How does an antibody grip a helical surface where greasy side chains sit right beside charged ones? Leucines and aromatic rings suit a nonpolar partner, but covering an aspartate strips away its water, a cost that hydrogen bonds or an opposite charge must repay. That is the problem posed by this piece of a TPR-containing zinc-dependent protease from Enterobacteriaceae.

The target sequence: MGSNNYDLARKTLQPLLSADPQNAWYLDLATDIDLGQKKTADAINRLKNAREIRTNPVLQLNLANAYLQGGQAAEAAQILNRYTFSYKDDSNGWDSAGAG

The starting antibody Fv: VH: EVQLLESGGGLVQPGGSLRLSCAASGFTFSLYGMSWVRQAPGKGLEWVSAIIGLGIPTYYADSVKGRFTISRDNSKNTLYLQMNSLRAEDTAVYYCAKGRSNFFGFDFWGQGTLVTVSS VL: DIQMTQSPSSLSASVGDRVTITCRASQSIIIPLNWYQQKPGKAPKLLIYAAVILQSGVPSRFSGSGSGTDFTLTISSLQPEDFATYYCQQVRDYPWTFGQGTKVEIK

Modelled complex:
């Protein structure tokens, strides 16, 4: 019981994800659980069908990771090529809310 | 093998500036959120700042907002912390930490770099 | 901010003992709770994430339980290498916060 509790984590997460299926925290954990259990197809399908998949960078990076672990390196690369360079000095990086 | 190597620590006067770097290897850097976590001598852990794989948004502890800036260069697999207006309270070992994802658990840590702020 | 309070602050135990450390959040965090081990002069090591998931490579004598506000790290049979300081961490809301630590010492 102390080695791995993916099933318990999924059981706890399932009602939360059902109640708020677009929550980035829940989708991030759901992806981690699926990939830990080698369920890469399930992760990819959930993420591709997420409402905010085109606009939410967390979901994009989760999908890229799922593709990569599923052996779909070309699909992962397409996503990562949009995000592989970031600015060396992020002048707007003080606070995600912007109001400080 | 995942490796994180911090550099840039040292002795600095109050009001001064330092820039910390963390060179990352052994994983696809842009997939993962990164954080800085500090530990004052003899004290517990304090999360300082986080940045997701894209490089935005960024997040800060209240104690460093407006003075510290986290950034990353995914083309160089490097995480940065620009520290301005340093205070004695900022004296700590600063760790670079990799997330398992953008939000969960720091599964790899560097060895830390010491920042000492004193006159 | 979510404050994390660990109990006890320190404890003394013998090899083979069952050790239980608790962590209480000032608000419900449900599942985004991590546990770390830190030895003197070393960086922390992730033991448990999402309250209950054992990190790869961590011995099965470590386990996590709880949800909401009350969380527990258990070491089922303490080994010599387990004498260290243990921290919980919430990652539900920014700023992310650690508990103050629990030092486990040899009796």
């Amino acid at each position: 019981m102390g080695s791995n509790n993916y099933d318990l984590a999924r059981k706890t997460l399932q009602p939360l994800l059902s109640a708020d299926p677009q929550n980035a925290w829940y989708l991030d954990l759901a992806t981690d659980i699926d990939l830990g259990q080698k369920k890469t197809a399930d992760a990819i399908n959930r993420l591709k069908n997420a409402r905010e998949i085109r606009t939410n960078p967390v979901l994009q990076l989760n999908l890229a990771n799922a593709y990569l672990q599923g052996g779909q390196a070309a699909e992962a690369a397409q996503i990562l090529n949009r995000y592989t360079f970031s600015y060396k000095d992020d002048s707007n990086g003080w606070d995600s809310a912007g109001a400080g | 093998e995942v490796q994180l190597l911090e550099s840039g620590g040292g002795l600095v006067q109050p009001g001064g500036s330092l820039r910390l770097s963390c060179a990352a290897s052994g994983f696809t850097f842009s997939l993962y959120g990164m954080s800085w976590v500090r530990q004052a001598p003899g004290k517990g852990l304090e999360w300082v700042s986080a940045i997701i794989g894209l490089g935005i948004p960024t997040y800060y502890a209240d104690s460093v907002k407006g003075r510290f800036t986290i950034s990353r260069d995914n083309s160089k697999n490097t995480l940065y912390l620009q520290m301005n207006s340093l205070r004695a309270e900022d004296t700590a070992v600063y760790y670079c930490a990799k997330g398992r994802s953008n939000f969960f658990g720091f599964d790899f840590w560097g060895q830390g770099t010491l920042v000492t702020v004193s006159s | 901010d979510i404050q994390m309070t660990q109990s006890p602050s320190s404890l003394s135990a013998s090899v083979g003992d069952r050790v239980t450390i608790t962590c209480r959040a000032s608000q419900s965090i449900i599942i985004p709770l991590n546990w770390y081990q830190q030895k003197p002069g070393k960086a922390p090591k992730l033991l448990i994430y999402a309250a209950v998931i054992l990190q790869s490579g961590v011995p099965s004598r470590f386990s996590g339980s709880g949800s909401g506000t009350d969380f527990t790290l258990t070491i089922s049979s303490l080994q010599p290498e387990d004498f260290a300081t243990y921290y919980c961490q919430q990652v539900r809301d920014y700023p992310w916060t650690f508990g103050q630590g629990t030092k486990v010492e040899i009796k």

Every structure and binding effect here is a computer prediction, and nothing is measured. HC and LC mark the antibody's heavy and light chains, numbered sequentially along each. Every mutant is built on the running best and compared with it.

The first mutant is HC L31Y/LC L54S. HC L31, in CDR-H1, rests against target A64, N65 and L80, while LC L54, in CDR-L2, meets target G2. The thing to know about this pair is that it greatly weakens the predicted interaction. No reliable bound arrangement emerges. Tyrosine may be too bulky for the leucine's spot, but the two changes cannot be separated.

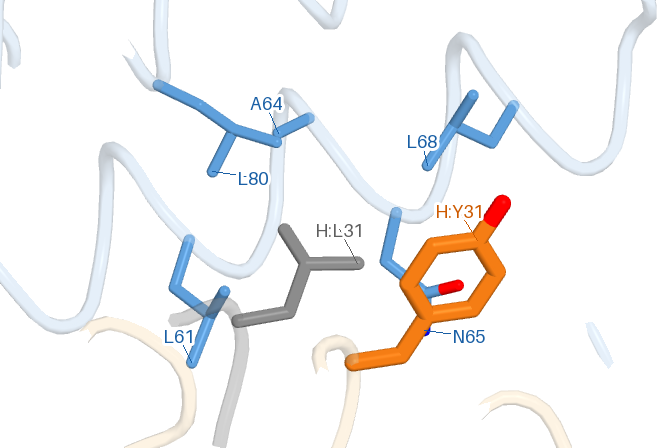
HC L31Y near target A64, N65 and L80, with the old side chain gray, the new one orange and the target blue. Dashes in these pictures mark polar contacts in a single prediction; the text goes by what most predictions agree on, which may be fewer bonds.

HC G53D/I56M alters CDR-H2, where G53 grazes target L61 and I56 grazes target D90. It is a predicted loss for binding. The antibody shifts: HC D53 meets target Y83 and HC L54 reaches target Y87, but HC M56 finds no lasting partner and HC I52 leaves target P57. Adding a side chain where glycine had none may force the move.

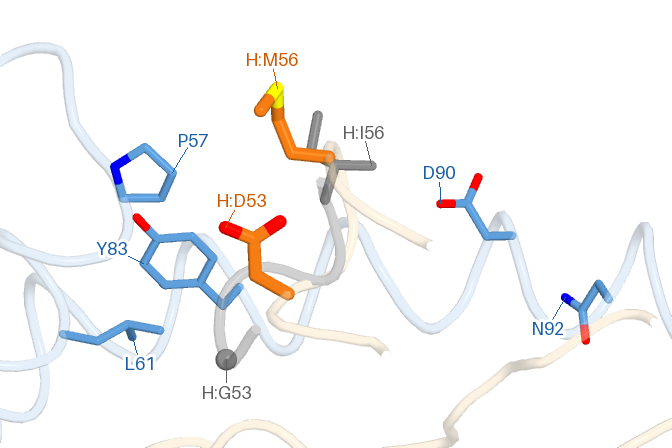
HC G53D/I56M with target P57, L61, Y83 and D90.

In HC L54N/LC R92K, the CDR-H2 leucine lies against target P57 and Y83, and the CDR-L3 arginine has no stable contact. Predicted binding improves, making this the running best. HC N54 keeps the leucine's partners, and LC K92 just brushes target W25. A polar amide may suit this edge of the site, though the contacts reveal little about which change helps.

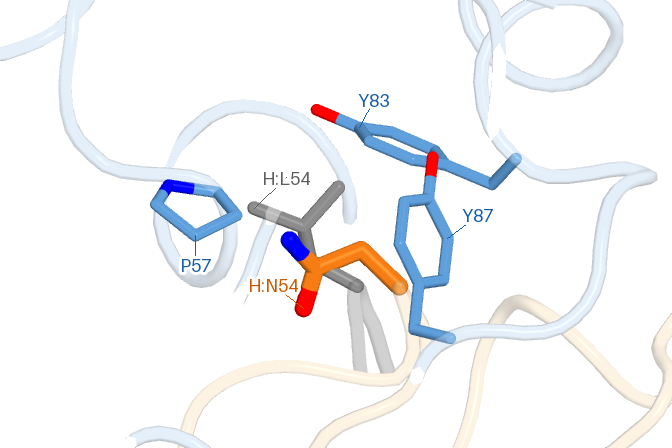
HC L54N beside target P57, Y83 and Y87.

Next comes LC I31S/V52L. I31, in CDR-L1, sits on target T12 and L29, while V52, in CDR-L2, touches target L8 and A9 and makes a backbone hydrogen bond with target N5. With these changes, predicted affinity decreases. The antibody slides, leaving LC S31 only skimming target L16, LC L52 on target T12, and LC I53 off target Y6. Shrinking one nonpolar side chain and lengthening another probably spoils the fit to these helices.

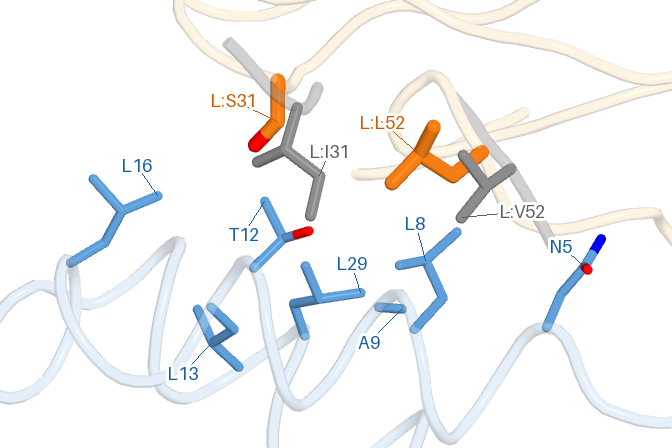
LC I31S/V52L with target N5, L8, A9, T12, L16 and L29.

HC R100Y/N102M changes CDR-H3, where R100 forms a salt bridge with target D32 and N102 leans on target V58. The pair is predicted to weaken the interaction severely, and no dependable complex forms. Tyrosine cannot replace arginine's positive charge, so the missing salt bridge is a natural suspect, although the methionine may contribute.

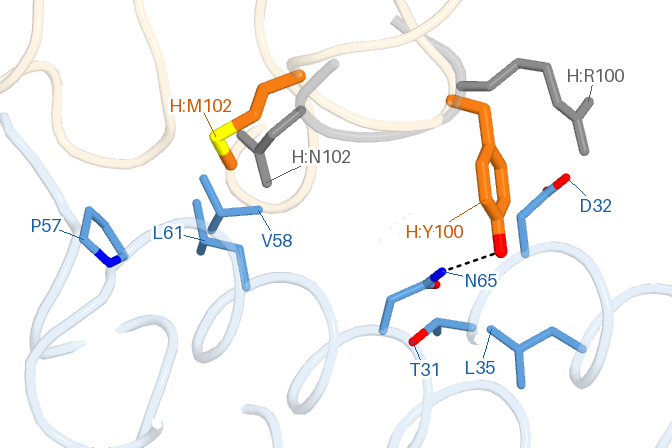
HC R100Y/N102M near target D32, V58 and L61.

HC N102S/LC L54D replaces that same asparagine on target V58, along with a leucine that now barely reaches target M1. This is a predicted gain for binding and becomes the running best. HC S102 stays on V58, and LC D54 lies against target S3 and N4, hydrogen bonding to the S3 backbone. HC N54 trades target P57 for a backbone hydrogen bond with target Y87. The smaller serine may help CDR-H3 settle, but a new contact alone cannot tell us which change matters.

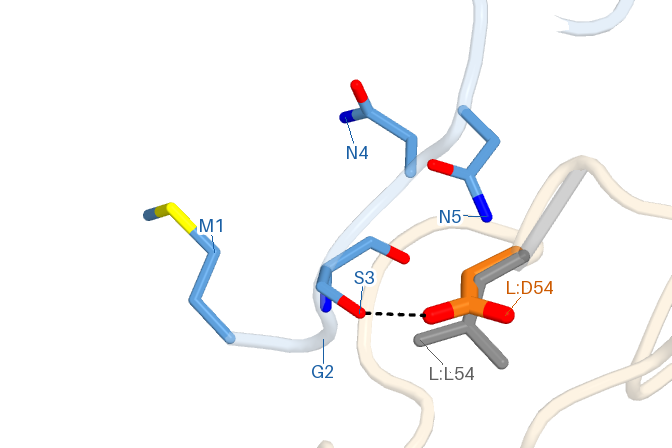
LC L54D beside target residues M1 through N5.

LC P32V swaps the CDR-L1 proline that rests on target W25. Predicted binding worsens. Valine still touches the tryptophan, yet the distant backbone bond between HC N54 and target Y87 disappears. A side chain that branches so near the backbone may sit awkwardly here, though the local contacts offer no explanation.

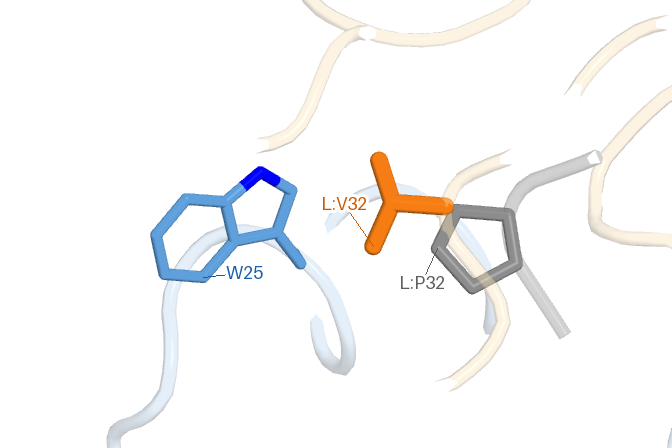
LC P32V against target W25.

LC A50P changes the CDR-L2 alanine lying against target L29. Expect affinity to fall sharply. The proline still meets L29, while HC S75 loses a backbone hydrogen bond with target T84. Proline restricts the backbone and lacks an amide hydrogen, so it may distort the loop in ways these contacts do not show.

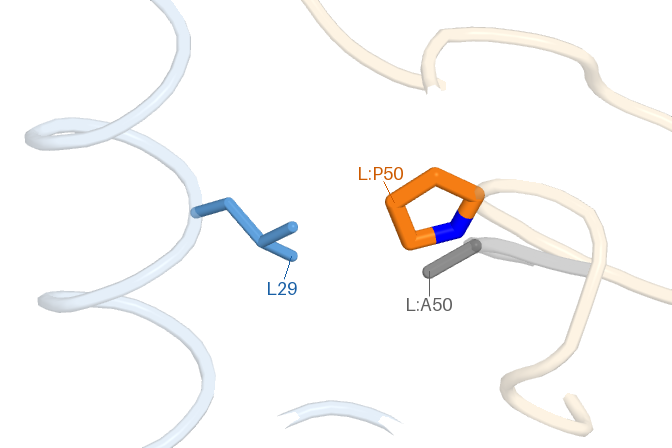
LC A50P against target L29.

LC I53V/D54E stays in CDR-L2. I53 covers target Y6 and A9, and D54 engages target S3 and N4. This pair weakens the modelled interaction. LC V53 keeps Y6 but loses A9, while LC E54 preserves the bond to the S3 backbone and touches target G2 instead of N4. The shorter valine plausibly leaves a gap, though it is not tested alone.

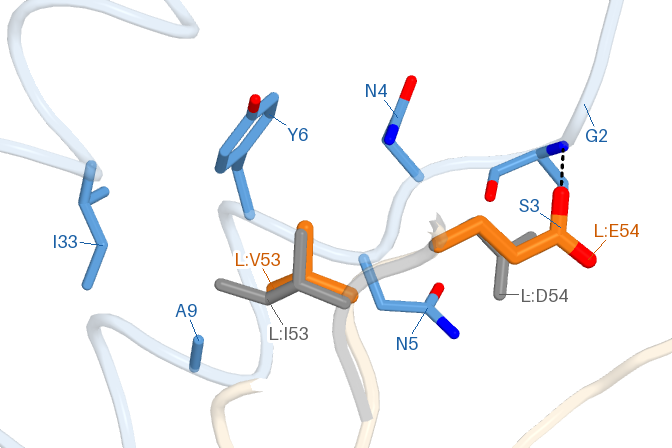
LC I53V/D54E with target G2, S3, N4, Y6 and A9.

HC S30D/S102H replaces two serines: S30, in CDR-H1, lightly touches target L61, L80 and Y83, and S102 sits on target V58. The result is a predicted loss for binding. HC H102 reaches target L61 as well, but the antibody moves, breaking the hold of HC N54 on target Y87 and of framework residue HC N74 on target Y83 and T84. Either the bulkier ring or a charge beside leucines could be responsible.

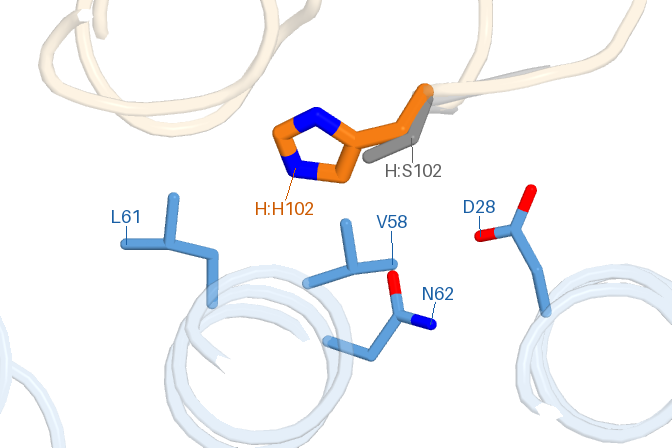
HC S102H near target D28, V58 and L61.

HC F104L changes a CDR-H3 ring that contacts target W25, D28 and L29. Predicted binding improves, and this is the new running best. The leucine keeps W25 and L29 and touches target D32 in place of D28. LC V91 gains W25 and LC I53 gains target N4, although HC N54 and I56 lose contacts with target Y87. This change comes alone, so it earns the credit: a smaller nonpolar side chain seems to let the light chain nestle closer.

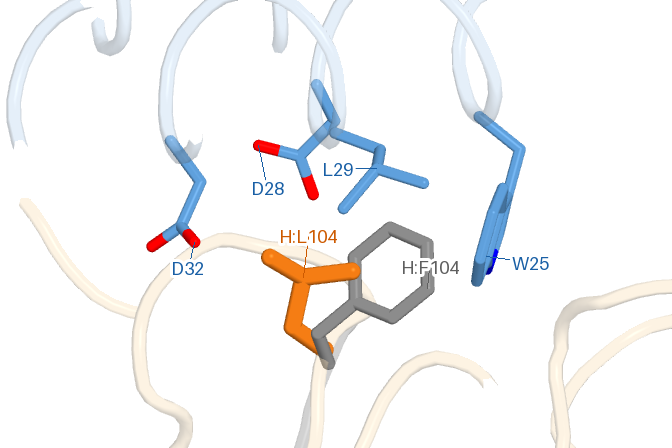
HC F104L among target W25, D28, L29 and D32.

LC P32Q returns to the proline on target W25. Affinity will probably stay about where it is. Glutamine keeps the contact, though LC I31, V52 and I53 lose interactions with target L29, N5 and N4, respectively. Proline therefore looks replaceable, and glutamine may fit where valine struggled because it does not branch near the backbone.

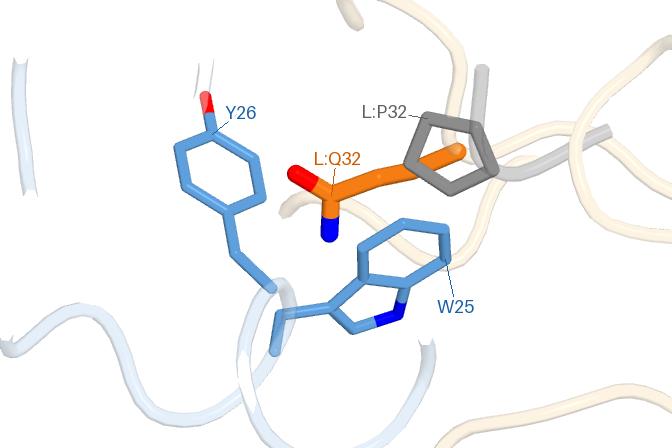
LC P32Q beside target W25 and Y26.

LC D54T replaces the aspartate that hydrogen bonds with the backbone of target S3 and N4. The thing to know is that it leaves the predicted interaction essentially alone. Threonine makes no persistent contact, which suggests those bonds are worth little, perhaps because the end of the target chain is flexible and exposed to water.

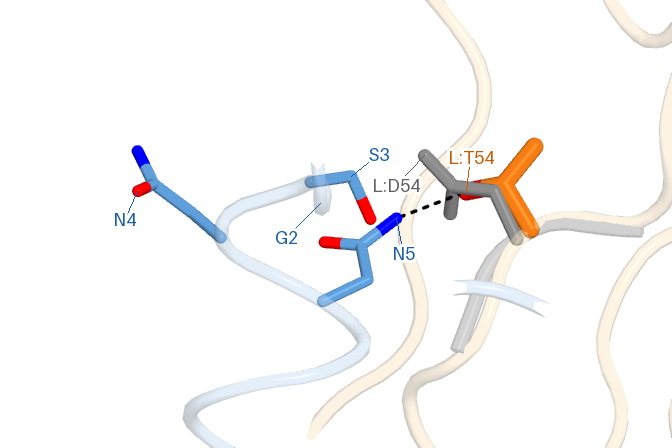
LC D54T near target G2, S3, N4 and N5.

LC I30N changes a CDR-L1 isoleucine resting on target L16. It is roughly binding-neutral in the prediction. Asparagine keeps L16 and adds a hydrogen bond to target Y26. However, LC I31 moves from target T12 and L29 to L16, and HC L31 loses target L61, so the gains and losses may cancel.

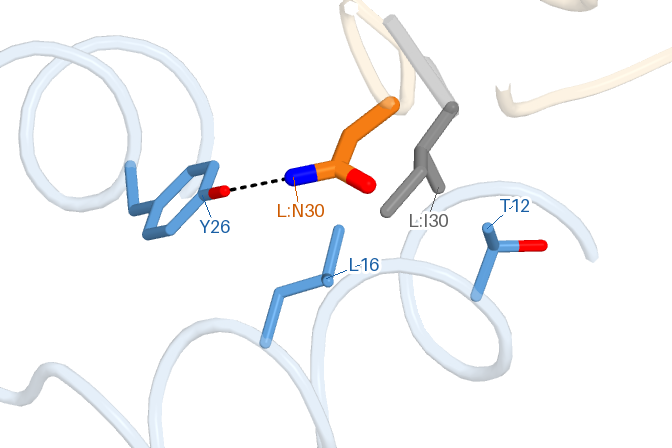
LC I30N with target T12, L16 and Y26.

LC D54L restores the original leucine in place of the aspartate on target S3 and N4. Predicted binding holds, even though leucine finds no regular partner. With aspartate, threonine and leucine about equal here, the earlier gain from HC N102S/LC L54D may owe more to the serine, though that remains an inference.

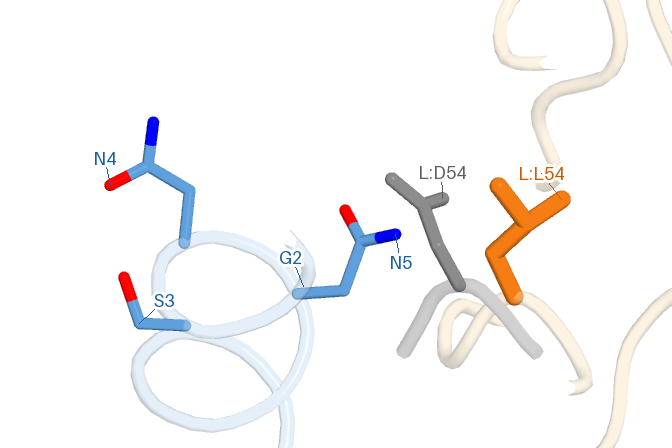
LC D54L near target G2, S3, N4 and N5.

HC S102L/L104A redistributes bulk in CDR-H3, where S102 touches target V58 and L104 covers target W25, L29 and D32. Expected affinity decreases. HC L102 adds target L61 and a backbone bond to target D28, but HC L31 loses L61, and HC A104 only brushes D28. Alanine probably leaves the W25 and L29 patch underfilled, and the new leucine may crowd its neighbours.

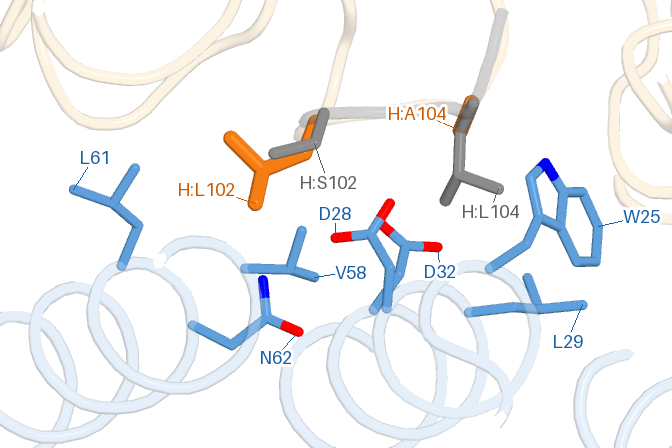
HC S102L/L104A with target W25, D28, L29, D32, V58 and L61.

HC F103Y adds a hydroxyl to the CDR-H3 ring that lies among target A24, W25, D28 and V58, with a backbone hydrogen bond to D28. The modelled interaction is about as strong as before. Tyrosine keeps all of these contacts, suggesting that the ring does the work and the hydroxyl is simply tolerated.

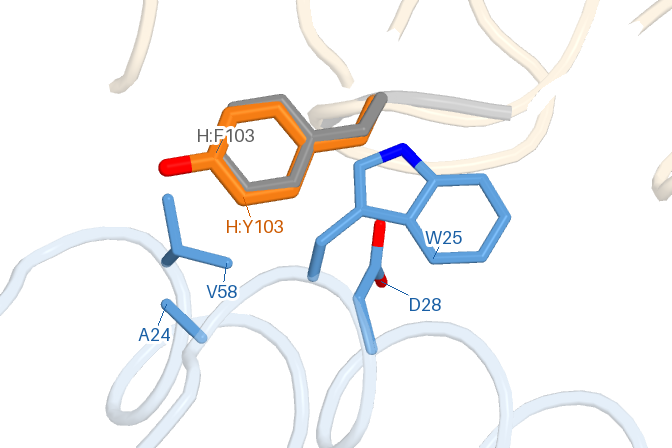
HC F103Y among target A24, W25, D28 and V58.

The best design overall carries HC L54N/N102S/F104L and LC L54D/R92K. It is predicted to bind far better than the start, with a confidently modelled interface.

Its sequence: VH: EVQLLESGGGLVQPGGSLRLSCAASGFTFSLYGMSWVRQAPGKGLEWVSAIIGNGIPTYYADSVKGRFTISRDNSKNTLYLQMNSLRAEDTAVYYCAKGRSSFLGFDFWGQGTLVTVSS VL: DIQMTQSPSSLSASVGDRVTITCRASQSIIIPLNWYQQKPGKAPKLLIYAAVIDQSGVPSRFSGSGSGTDFTLTISSLQPEDFATYYCQQVKDYPWTFGQGTKVEIK

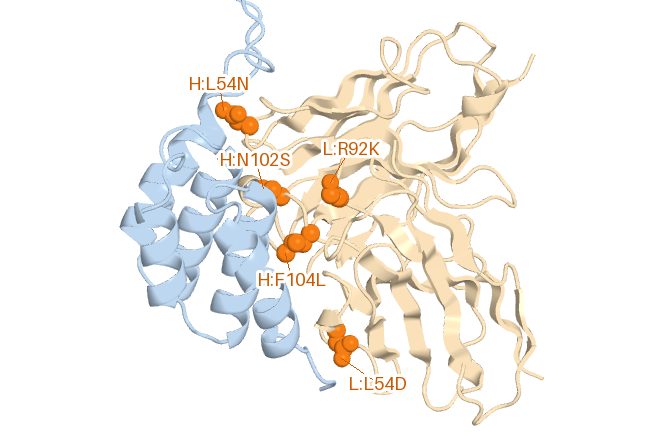
The final complex, with the target pale blue, the antibody pale orange and the side chains that differ from the start as orange spheres.

The predictions favor a CDR-H3 that matches both the greasy and the acidic parts of this site. That means an aromatic ring at HC 103 against target A24, W25 and V58, and leucine over phenylalanine at HC 104 against target W25 and L29. Beside them, HC R100 pairs with target D32, which also hydrogen bonds to LC Y49, and HC S101 bonds to target D28. Small serine suits HC 102, where every bulkier replacement appears in a poorer mutant, though always with a second change.

Around that core, the predictions favor keeping HC L31 on target L61, A64 and L80, and the nonpolar LC I31, A50, V52 and I53 along target Y6, L8, A9, T12 and L29. There is more freedom at LC 30 and LC 54. The clearest things to avoid are proline at LC 50 and valine at LC 32, while paired changes also caution against giving up the HC R100 charge, enlarging HC L31 or G53, and cutting HC 104 down to alanine.